User: How does a binder grip a surface where greasy side chains lie among amides, acids and exposed backbone? That is the problem at a site of helix and strand on the ribosomal processing cysteine protease Prp from Erysipelotrichia.

The target is: MIKVTCEVKNSQIASLEIKGHAQSAEPGQDLVCSAVSAVTFGGLNALRNTQQNLNVEVQEGYVLITRSGEVESADEVVLTTILTQLETIARDYPKYVKILQKGKLKQ

The starting nanobody is: EVQLVESGGGVVQPGGSLRLSCVASRITFSLAFMAWYRQTPGNQRDWLATILRGGNAFYADSVKGRFTVSRDNAKNTVYLQMNSLRPEDTALYYCRDIGTRYWGQGTLVTVSS

A model of the two together, with the target as the first chain:
């Protein structure tokens, strides 16, 4: 089971935690783990983080992104895009991906 | 399949430096997200650093400021520059392609006086 936990403060993503995407695979789980990994690492690779207010921890099967201040608008878009794509995967594969969101994004 | 070969390990005194290399074979490697781990006897591989294809690098707190990861996409190689080495850095060091589940064989680093 891949678990995604998102905290939202002031209508902005304050933290995003993704774990379980490197666990042993059942048929179908390999595909979902690969999709989650691609979304996650593709998004991380797109961040500019010019103000260095995003902290990123990467461990095997574990990613944590936390916000410590203002981020540029391009990075806001990247963060919301990661979440949206993970939500899309979770809708199609609810047995493999679960998303918990605390707080409300605008739009 | 991706093959990963680590090298550059050896014996070094405390305070010393080593540069590890990891060469990946396969034509699709140039876009890989690469990471370094280490493992002591007793078990888990500990994540140390990740470098994304765009050059953004992230580090575990235990090595931040002492270790630097870099990559040379023309050579399909990722490097780990290790400075100010301590006896607790003694371990088997692995690289990994995060986008796949492949591991290298490891290179041994021993820090002792």
């Amino acid at each position: 089971m891949i678990k995604v936990t998102c905290e939202v403060k002031n209508s902005q993503i304050a933290s995003l935690e993704i774990k379980g995407h490197a666990q042993s695979a059942e048929p179908g789980q390999d595909l979902v783990c690969s999709a989650v990994s691609a979304v996650t690492f593709g998004g991380l690779n797109a961040l500019r983080n010019t103000q260095q207010n995003l902290n990123v921890e990467v461990q095997e099967g574990y990613v944590l992104i936390t916000r410590s201040g203002e981020v540029e608008s391009a990075d806001e878009v990247v963060l919301t895009t990661i979440l949206t794509q993970l939500e899309t995967i979770a809708r199609d594969y609810p047995k493999y991906v679960k998303i918990l969101q605390k707080g409300k994004l605008k739009q | 399949e991706v093959q990963l070969v680590e090298s550059g390990g050896g014996v070094v005194q405390p305070g010393g430096s080593l540069r590890l290399s990891c060469v990946a074979s396969r034509i699709t490697f140039s876009l890989a997200f690469m990471a370094w781990y280490r493992q002591t006897p007793g078990n888990q591989r500990d994540w140390l650093a990740t470098i994304l294809r765009g050059g953004n690098a992230f580090y575990a707190d235990s090595v931040k400021g002492r270790f630097t990861v870099s990559r040379d996409n023309a050579k399909n190689t990722v490097y780990l520059q290790m400075n100010s080495l301590r006896p607790e850095d003694t371990a088997l060091y692995y690289c990994r392609d995060i986008g796949t589940r492949y591991w290298g064989q490891g290179t041994l680093v021993t820090v002792s006086s």

Advisor: It has to cover the nonpolar groups while finding partners for the polar ones it takes out of water. All the structures and outcomes here are computed predictions about the interface, not measurements. Numbering runs sequentially along each chain rather than following an antibody scheme.

User: The first trial changes binder Arg101 to His. As a quick check, is that a predicted gain, loss or wash?

Advisor: A wash, so the starting design remains the running best. Arg101, in CDR3, has no steady partner, and histidine only grazes target Glu60. A hydrogen bond to the backbone of target Val58 passes from binder Trp47 to Tyr37, one of several exchanges that may cancel out.

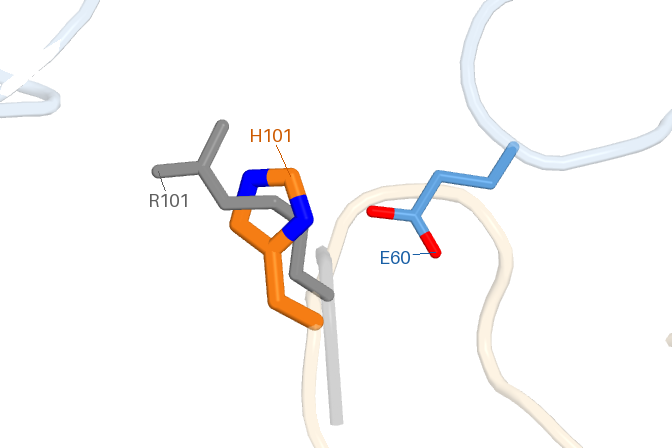
Arg101 to His near target Glu60, with the old binder laid onto the new pose, the old side chain gray, the new one orange and the target blue. Each close-up shows one of several predicted models, with close polar atoms joined by dashes; the text counts only contacts that most of the models share.

User: Is a gain, a loss or no change expected from Asn56 to Thr?

Advisor: A loss, and the mutation is dropped. Asn56, in CDR2, hydrogen-bonds to the backbone of target Leu47, whereas the threonine variant cannot be placed reliably. Its shorter, branched side chain may fail to reach that backbone.

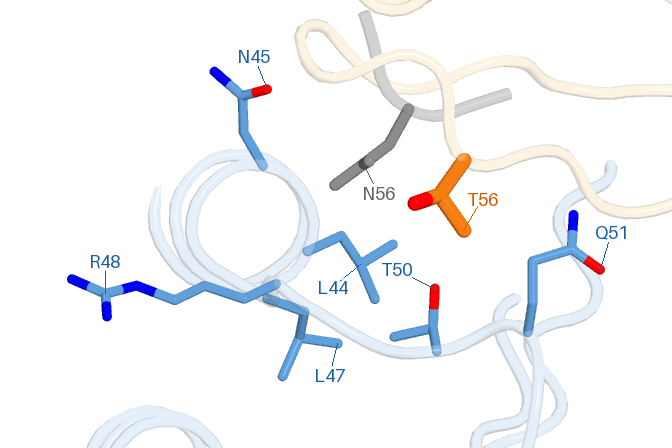
Asn56 to Thr, with target Leu44, Asn45, Leu47, Arg48, Thr50 and Gln51.

User: If we change Ile98 to Ala, does the modelled binder hold on any differently?

Advisor: Not really, so the running best stands. Ile98, in CDR3, rests against target Phe41 and Val58. Trimming it costs little, which suggests that this packing is dispensable, although the alanine variant's pose is uncertain.

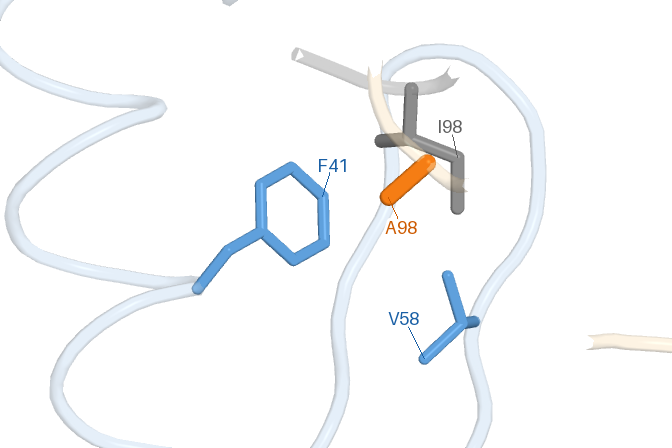
Ile98 to Ala, with target Phe41 and Val58.

User: Can Arg53 to Glu be regarded as beneficial for engaging the target?

Advisor: Yes, it is predicted to help, and it becomes the running best. Arg53, in CDR2, lies against target Asn45 and hydrogen-bonds to it through the backbone, while glutamate only brushes it. The binder shifts, giving up the contacts of its Phe33 with target Asn45 and its Ile98 with target Phe41. In return, framework Tyr37 packs and hydrogen-bonds with target Gln59, and binder Asn56 bonds to the backbone of target Leu44. The benefit may come from this reseating.

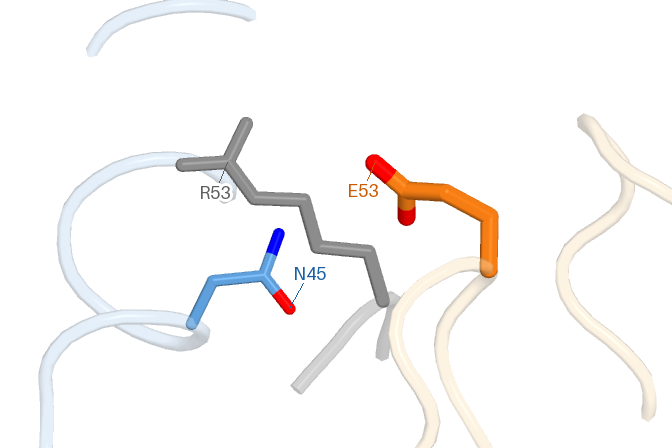
Arg53 to Glu beside target Asn45.

User: True or false: combining Phe33 to Ile, Tyr59 to Thr and Ile98 to His weakens predicted binding.

Advisor: True, and none is kept. In CDR1, Ile33 reaches target Leu44 and Asn45 as well as Phe41, the old ring's partner. CDR2 position 59 trades packing with target Gln51 for a faint touch on Asn55, and position 98 moves from target Gln59 to Phe41. As the pose shifts, binder Tyr37 swaps its hydrogen bond from target Gln59 to the Val58 backbone, to which binder Trp47 and Thr50 lose theirs. That may be the cost, but no single mutation can be blamed.

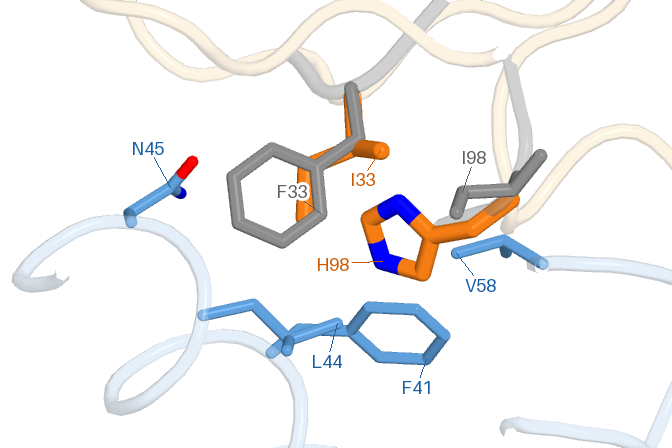
Phe33 to Ile and Ile98 to His, old binder overlaid on the new pose, with target Phe41, Leu44, Asn45 and Val58.

User: With binder Thr50 to Pro, would you expect a stronger or weaker binder?

Advisor: Far weaker in the prediction, so threonine stays. This CDR2 residue sits against target Val58 and hydrogen-bonds to its backbone. With proline, no dependable pose emerges. Proline has neither a hydroxyl nor a backbone NH, so it probably forfeits the bond and may also distort the binder's strand.

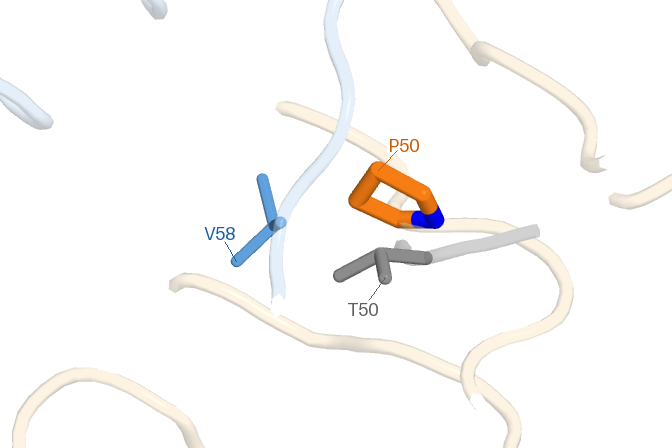
Binder Thr50 to Pro beside target Val58.

User: A quick check on Phe33 to Leu, Glu53 to Lys and Thr100 to Ser together: gain, loss or wash?

Advisor: A predicted loss, and the running best is unchanged. Position 33 leaves target Phe41 for Leu44 and Asn45. Lys53 engages target Asn45 much as arginine does, and CDR3 position 100 loses its light touch on target Glu60. The binder moves, again breaking the bonds from its Tyr37 to target Gln59 and from its Trp47 and Thr50 to target Val58. Both trials that replace Phe33 show this pattern, but neither isolates it.

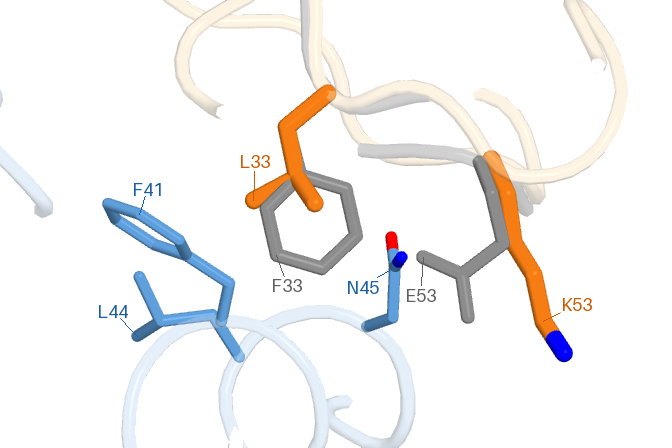
Phe33 to Leu and Glu53 to Lys, old binder overlaid on the new pose, with target Phe41, Leu44 and Asn45.

User: Gain, loss or no change from Gly99 to Gln?

Advisor: A computed gain, and it is carried forward. Neither residue at this CDR3 position contacts the target steadily, though neighbouring Ile98 now reaches target Glu60. Replacing a flexible glycine may steady the loop, but the contacts offer little explanation.

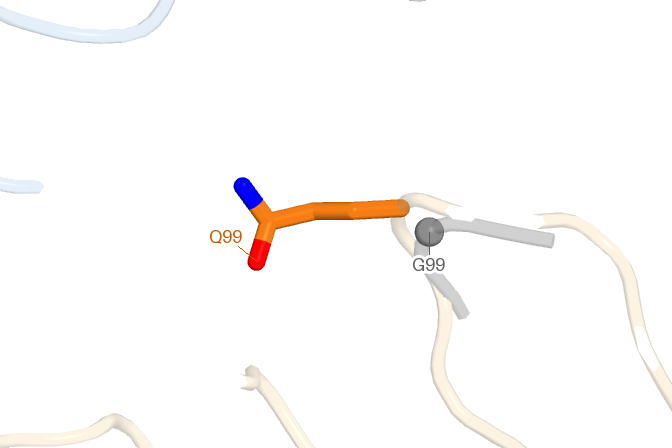
Gly99 to Gln, with no target residue close enough to draw.

User: If we change Phe58 to Ser, does the binder hold the target any differently?

Advisor: Yes, its predicted hold is far poorer, so Phe58 stays. This CDR2 ring nestles among target Leu44, Thr50, Val56 and Val58, spanning helix and strand. Serine contacts only target Glu57. The pose shifts, and although binder Phe33 gains contacts, binder Leu52 comes away from target Leu44 and Asn45. A small polar residue probably cannot fill this largely nonpolar patch.

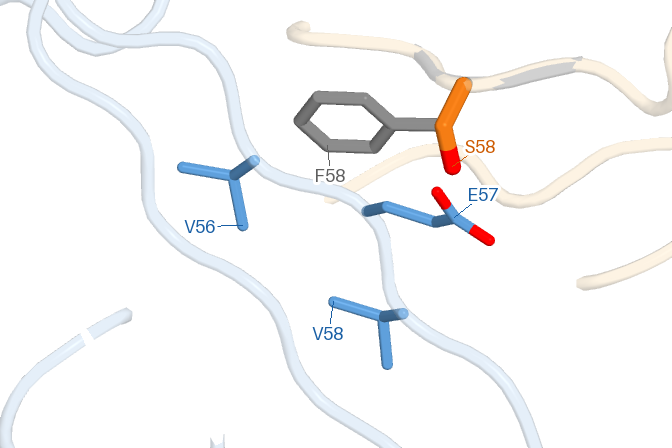
Phe58 to Ser, old binder overlaid on the new pose, with target Val56, Glu57 and Val58.

User: Can binder Thr50 to Lys be considered beneficial?

Advisor: No, it is predicted to be highly detrimental and is discarded. Threonine's packing and backbone bond at target Val58 give way to an unresolved pose. A long, charged chain probably fits badly here, and together with the proline result, this suggests a snug space suited to a small hydrogen-bonding residue.

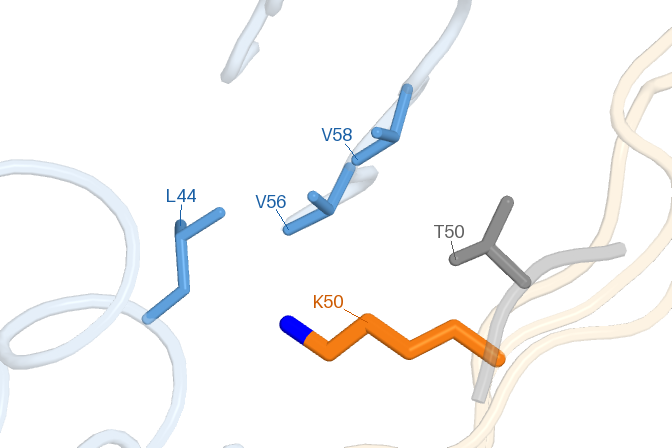
Binder Thr50 to Lys, with target Leu44, Val56 and Val58.

User: True or false: Glu53 to Ser gives a weaker binder in the model.

Advisor: True, so glutamate stays. In the current running best, Glu53 hydrogen-bonds to target Asn45, while serine makes no lasting contact and is probably too short. Glutamate's advantage therefore seems to involve more than removing arginine.

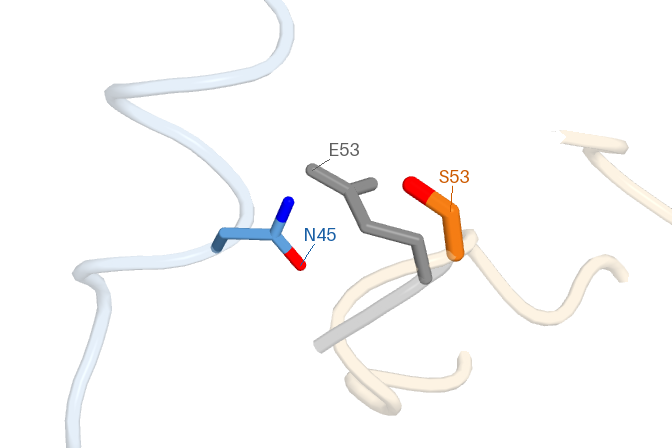
Glu53 to Ser beside target Asn45.

User: Would you call the result of Phe58 to Leu stronger or weaker?

Advisor: Far weaker, as modelled, and it is not kept. The ring's seat on target Leu44, Thr50, Val56 and Val58 is replaced by no trustworthy arrangement. Since leucine fails as serine does, greasiness alone seems insufficient, and the ring's size and flat shape probably matter.

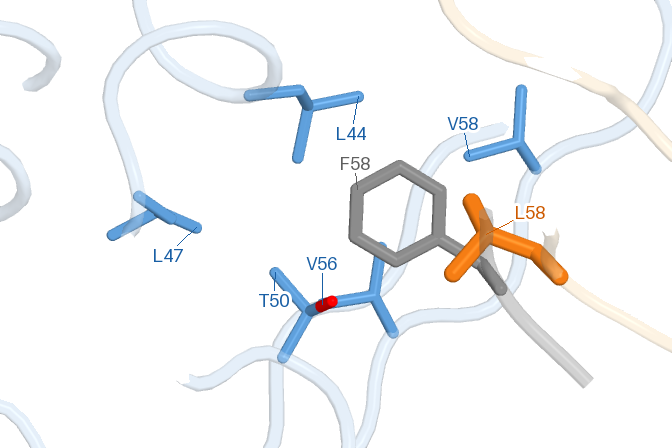
Phe58 to Leu, with target Leu44, Leu47, Thr50, Val56 and Val58.

User: A quick check on Gly54 to Leu: gain, loss or wash?

Advisor: A predicted gain, giving a new running best. Gly54, in CDR2, hardly reaches target Asn45, whereas leucine packs against it. Even a polar residue offers surface to cover, and the added side chain plausibly fills a gap beside the helix.

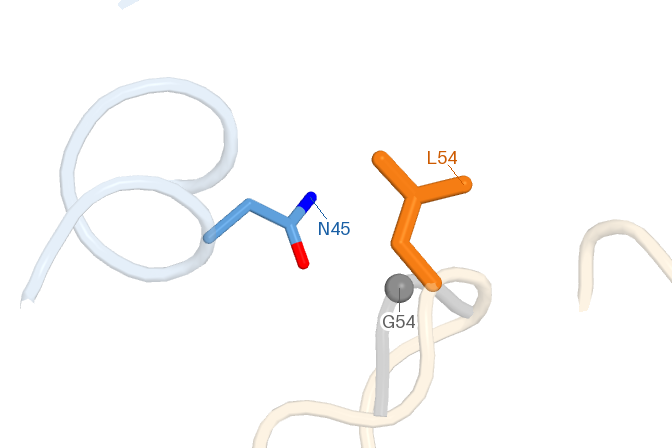
Gly54 to Leu beside target Asn45.

User: Gain, loss or no change from binder Leu54 to Tyr, Phe58 to Gly and Arg96 to His?

Advisor: A large predicted loss, so all are dropped. Tyr54 still lies against target Asn45. Gly58 exchanges the ring's packing for a backbone-to-backbone hydrogen bond with target Val56, and the binder shifts. In CDR3, the salt bridge from Arg96 to target Glu60 dwindles to a glancing contact with histidine. Losing Phe58 could be enough, judging by its single mutations, but this trial cannot divide the blame.

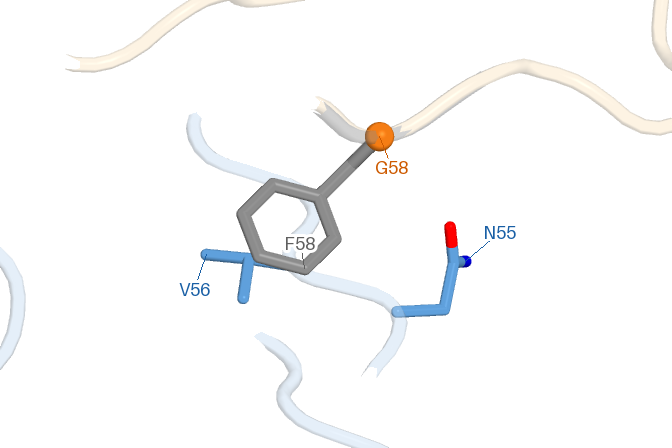
Phe58 to Gly, old binder overlaid on the new pose, with target Asn55 and Val56.

User: If we change Ile98 to Leu, is the predicted hold any different?

Advisor: Not really, and the running best stays as it is. Isoleucine contacts target Gln59, while leucine spreads across Val58, Gln59 and Glu60. As with alanine, the position looks tolerant, and a wider footprint need not improve a design.

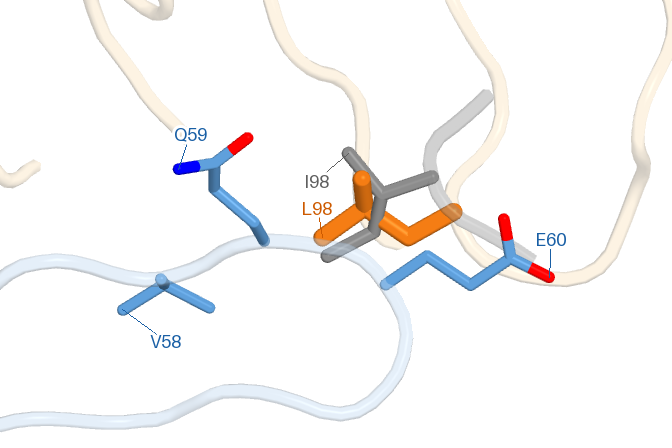
Ile98 to Leu, with target Val58, Gln59 and Glu60.

User: Can Asn56 to Trp, Phe58 to Gln and Arg96 to Lys together be regarded as beneficial?

Advisor: No, the set is computed to be very detrimental and is discarded. Trp56 leans on target Gln51 in place of asparagine's bonds to the Leu44 and Leu47 backbone. Gln58 bonds to the backbone of target Val56 and Val58 and touches Glu57, while Lys96 keeps the bridge to target Glu60. The pose shifts, pulling binder Tyr37 off target Gln59. The new polar contacts apparently cannot repay what is lost, though each mutation's share is unknown.

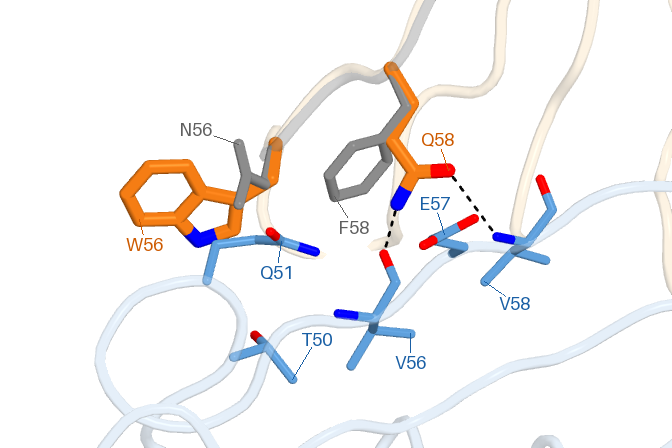
Phe58 to Gln and Asn56 to Trp, old binder overlaid on the new pose, with target Thr50, Gln51, Val56, Glu57 and Val58.

User: True or false: combining Leu31 to Gln, Ile98 to Leu and Thr100 to Gly weakens predicted binding.

Advisor: False, predicted binding strengthens, and all three are kept. Position 31, in CDR1, has no steady contact before or after. Leu98 again extends from target Gln59 to Val58 and Glu60, and Gly100 gives up threonine's slight touch on Glu60. Binder Arg101 now packs against that glutamate and forms a salt bridge. Glycine may let the loop bring the arginine into reach, but that is an inference: Leu98 alone changes little, and the other two are not tested separately.

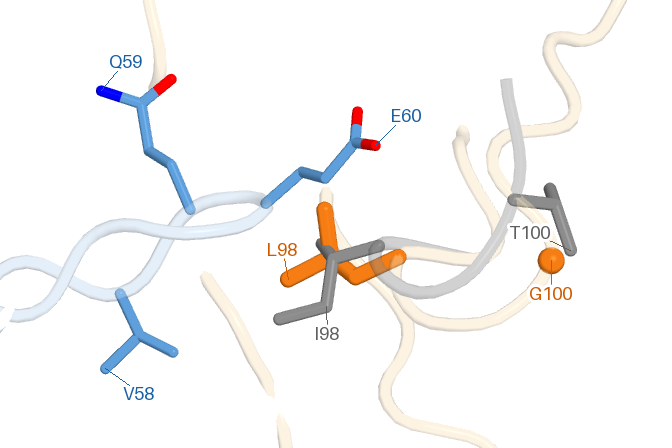
Ile98 to Leu and Thr100 to Gly, with target Val58, Gln59 and Glu60.

User: Which design is best overall?

Advisor: The one carrying Leu31 to Gln, Arg53 to Glu, Gly54 to Leu, Ile98 to Leu, Gly99 to Gln and Thr100 to Gly. It is predicted to be far better than the start, with a confidently modelled interface.

Its sequence is: EVQLVESGGGVVQPGGSLRLSCVASRITFSQAFMAWYRQTPGNQRDWLATILELGNAFYADSVKGRFTVSRDNAKNTVYLQMNSLRPEDTALYYCRDLQGRYWGQGTLVTVSS

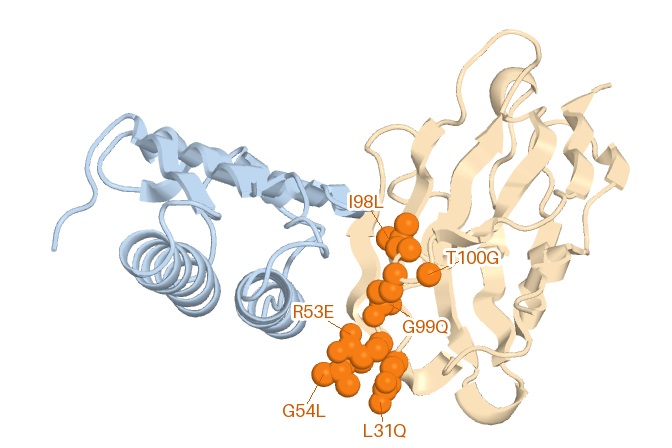
The whole final complex, with the target pale blue, the binder pale orange and the side chains that differ from the start as orange spheres.

User: So what does this target want from a binder?

Advisor: The predictions favor phenylalanine at binder position 58, covering target Leu44, Thr50, Val56 and Val58. Around it they favor compact polar residues that bond to target backbone: binder Thr50 to Val58, and binder Asn56 to Leu44 and Leu47.

Along the target helix, binder Phe33 and Leu52 cover Phe41, while Asn45 is best served by a hydrogen-bonding glutamate at 53 and a packing leucine at 54. Along the target strand, binder Trp47 and Tyr37 hold the stretch from Glu57 to Gln59, and framework Lys64 bonds to Asn55, though no trial mutates these three. In CDR3, the favored design offers Arg96 and Arg101 to target Glu60, and position 98 accepts several aliphatic side chains.

The predictions argue most strongly against smaller or polar residues at 58 and against proline or lysine at 50. They also disfavor threonine at 56, serine at 53, and combinations that pick up new contacts while breaking the existing hydrogen bonds to the target strand.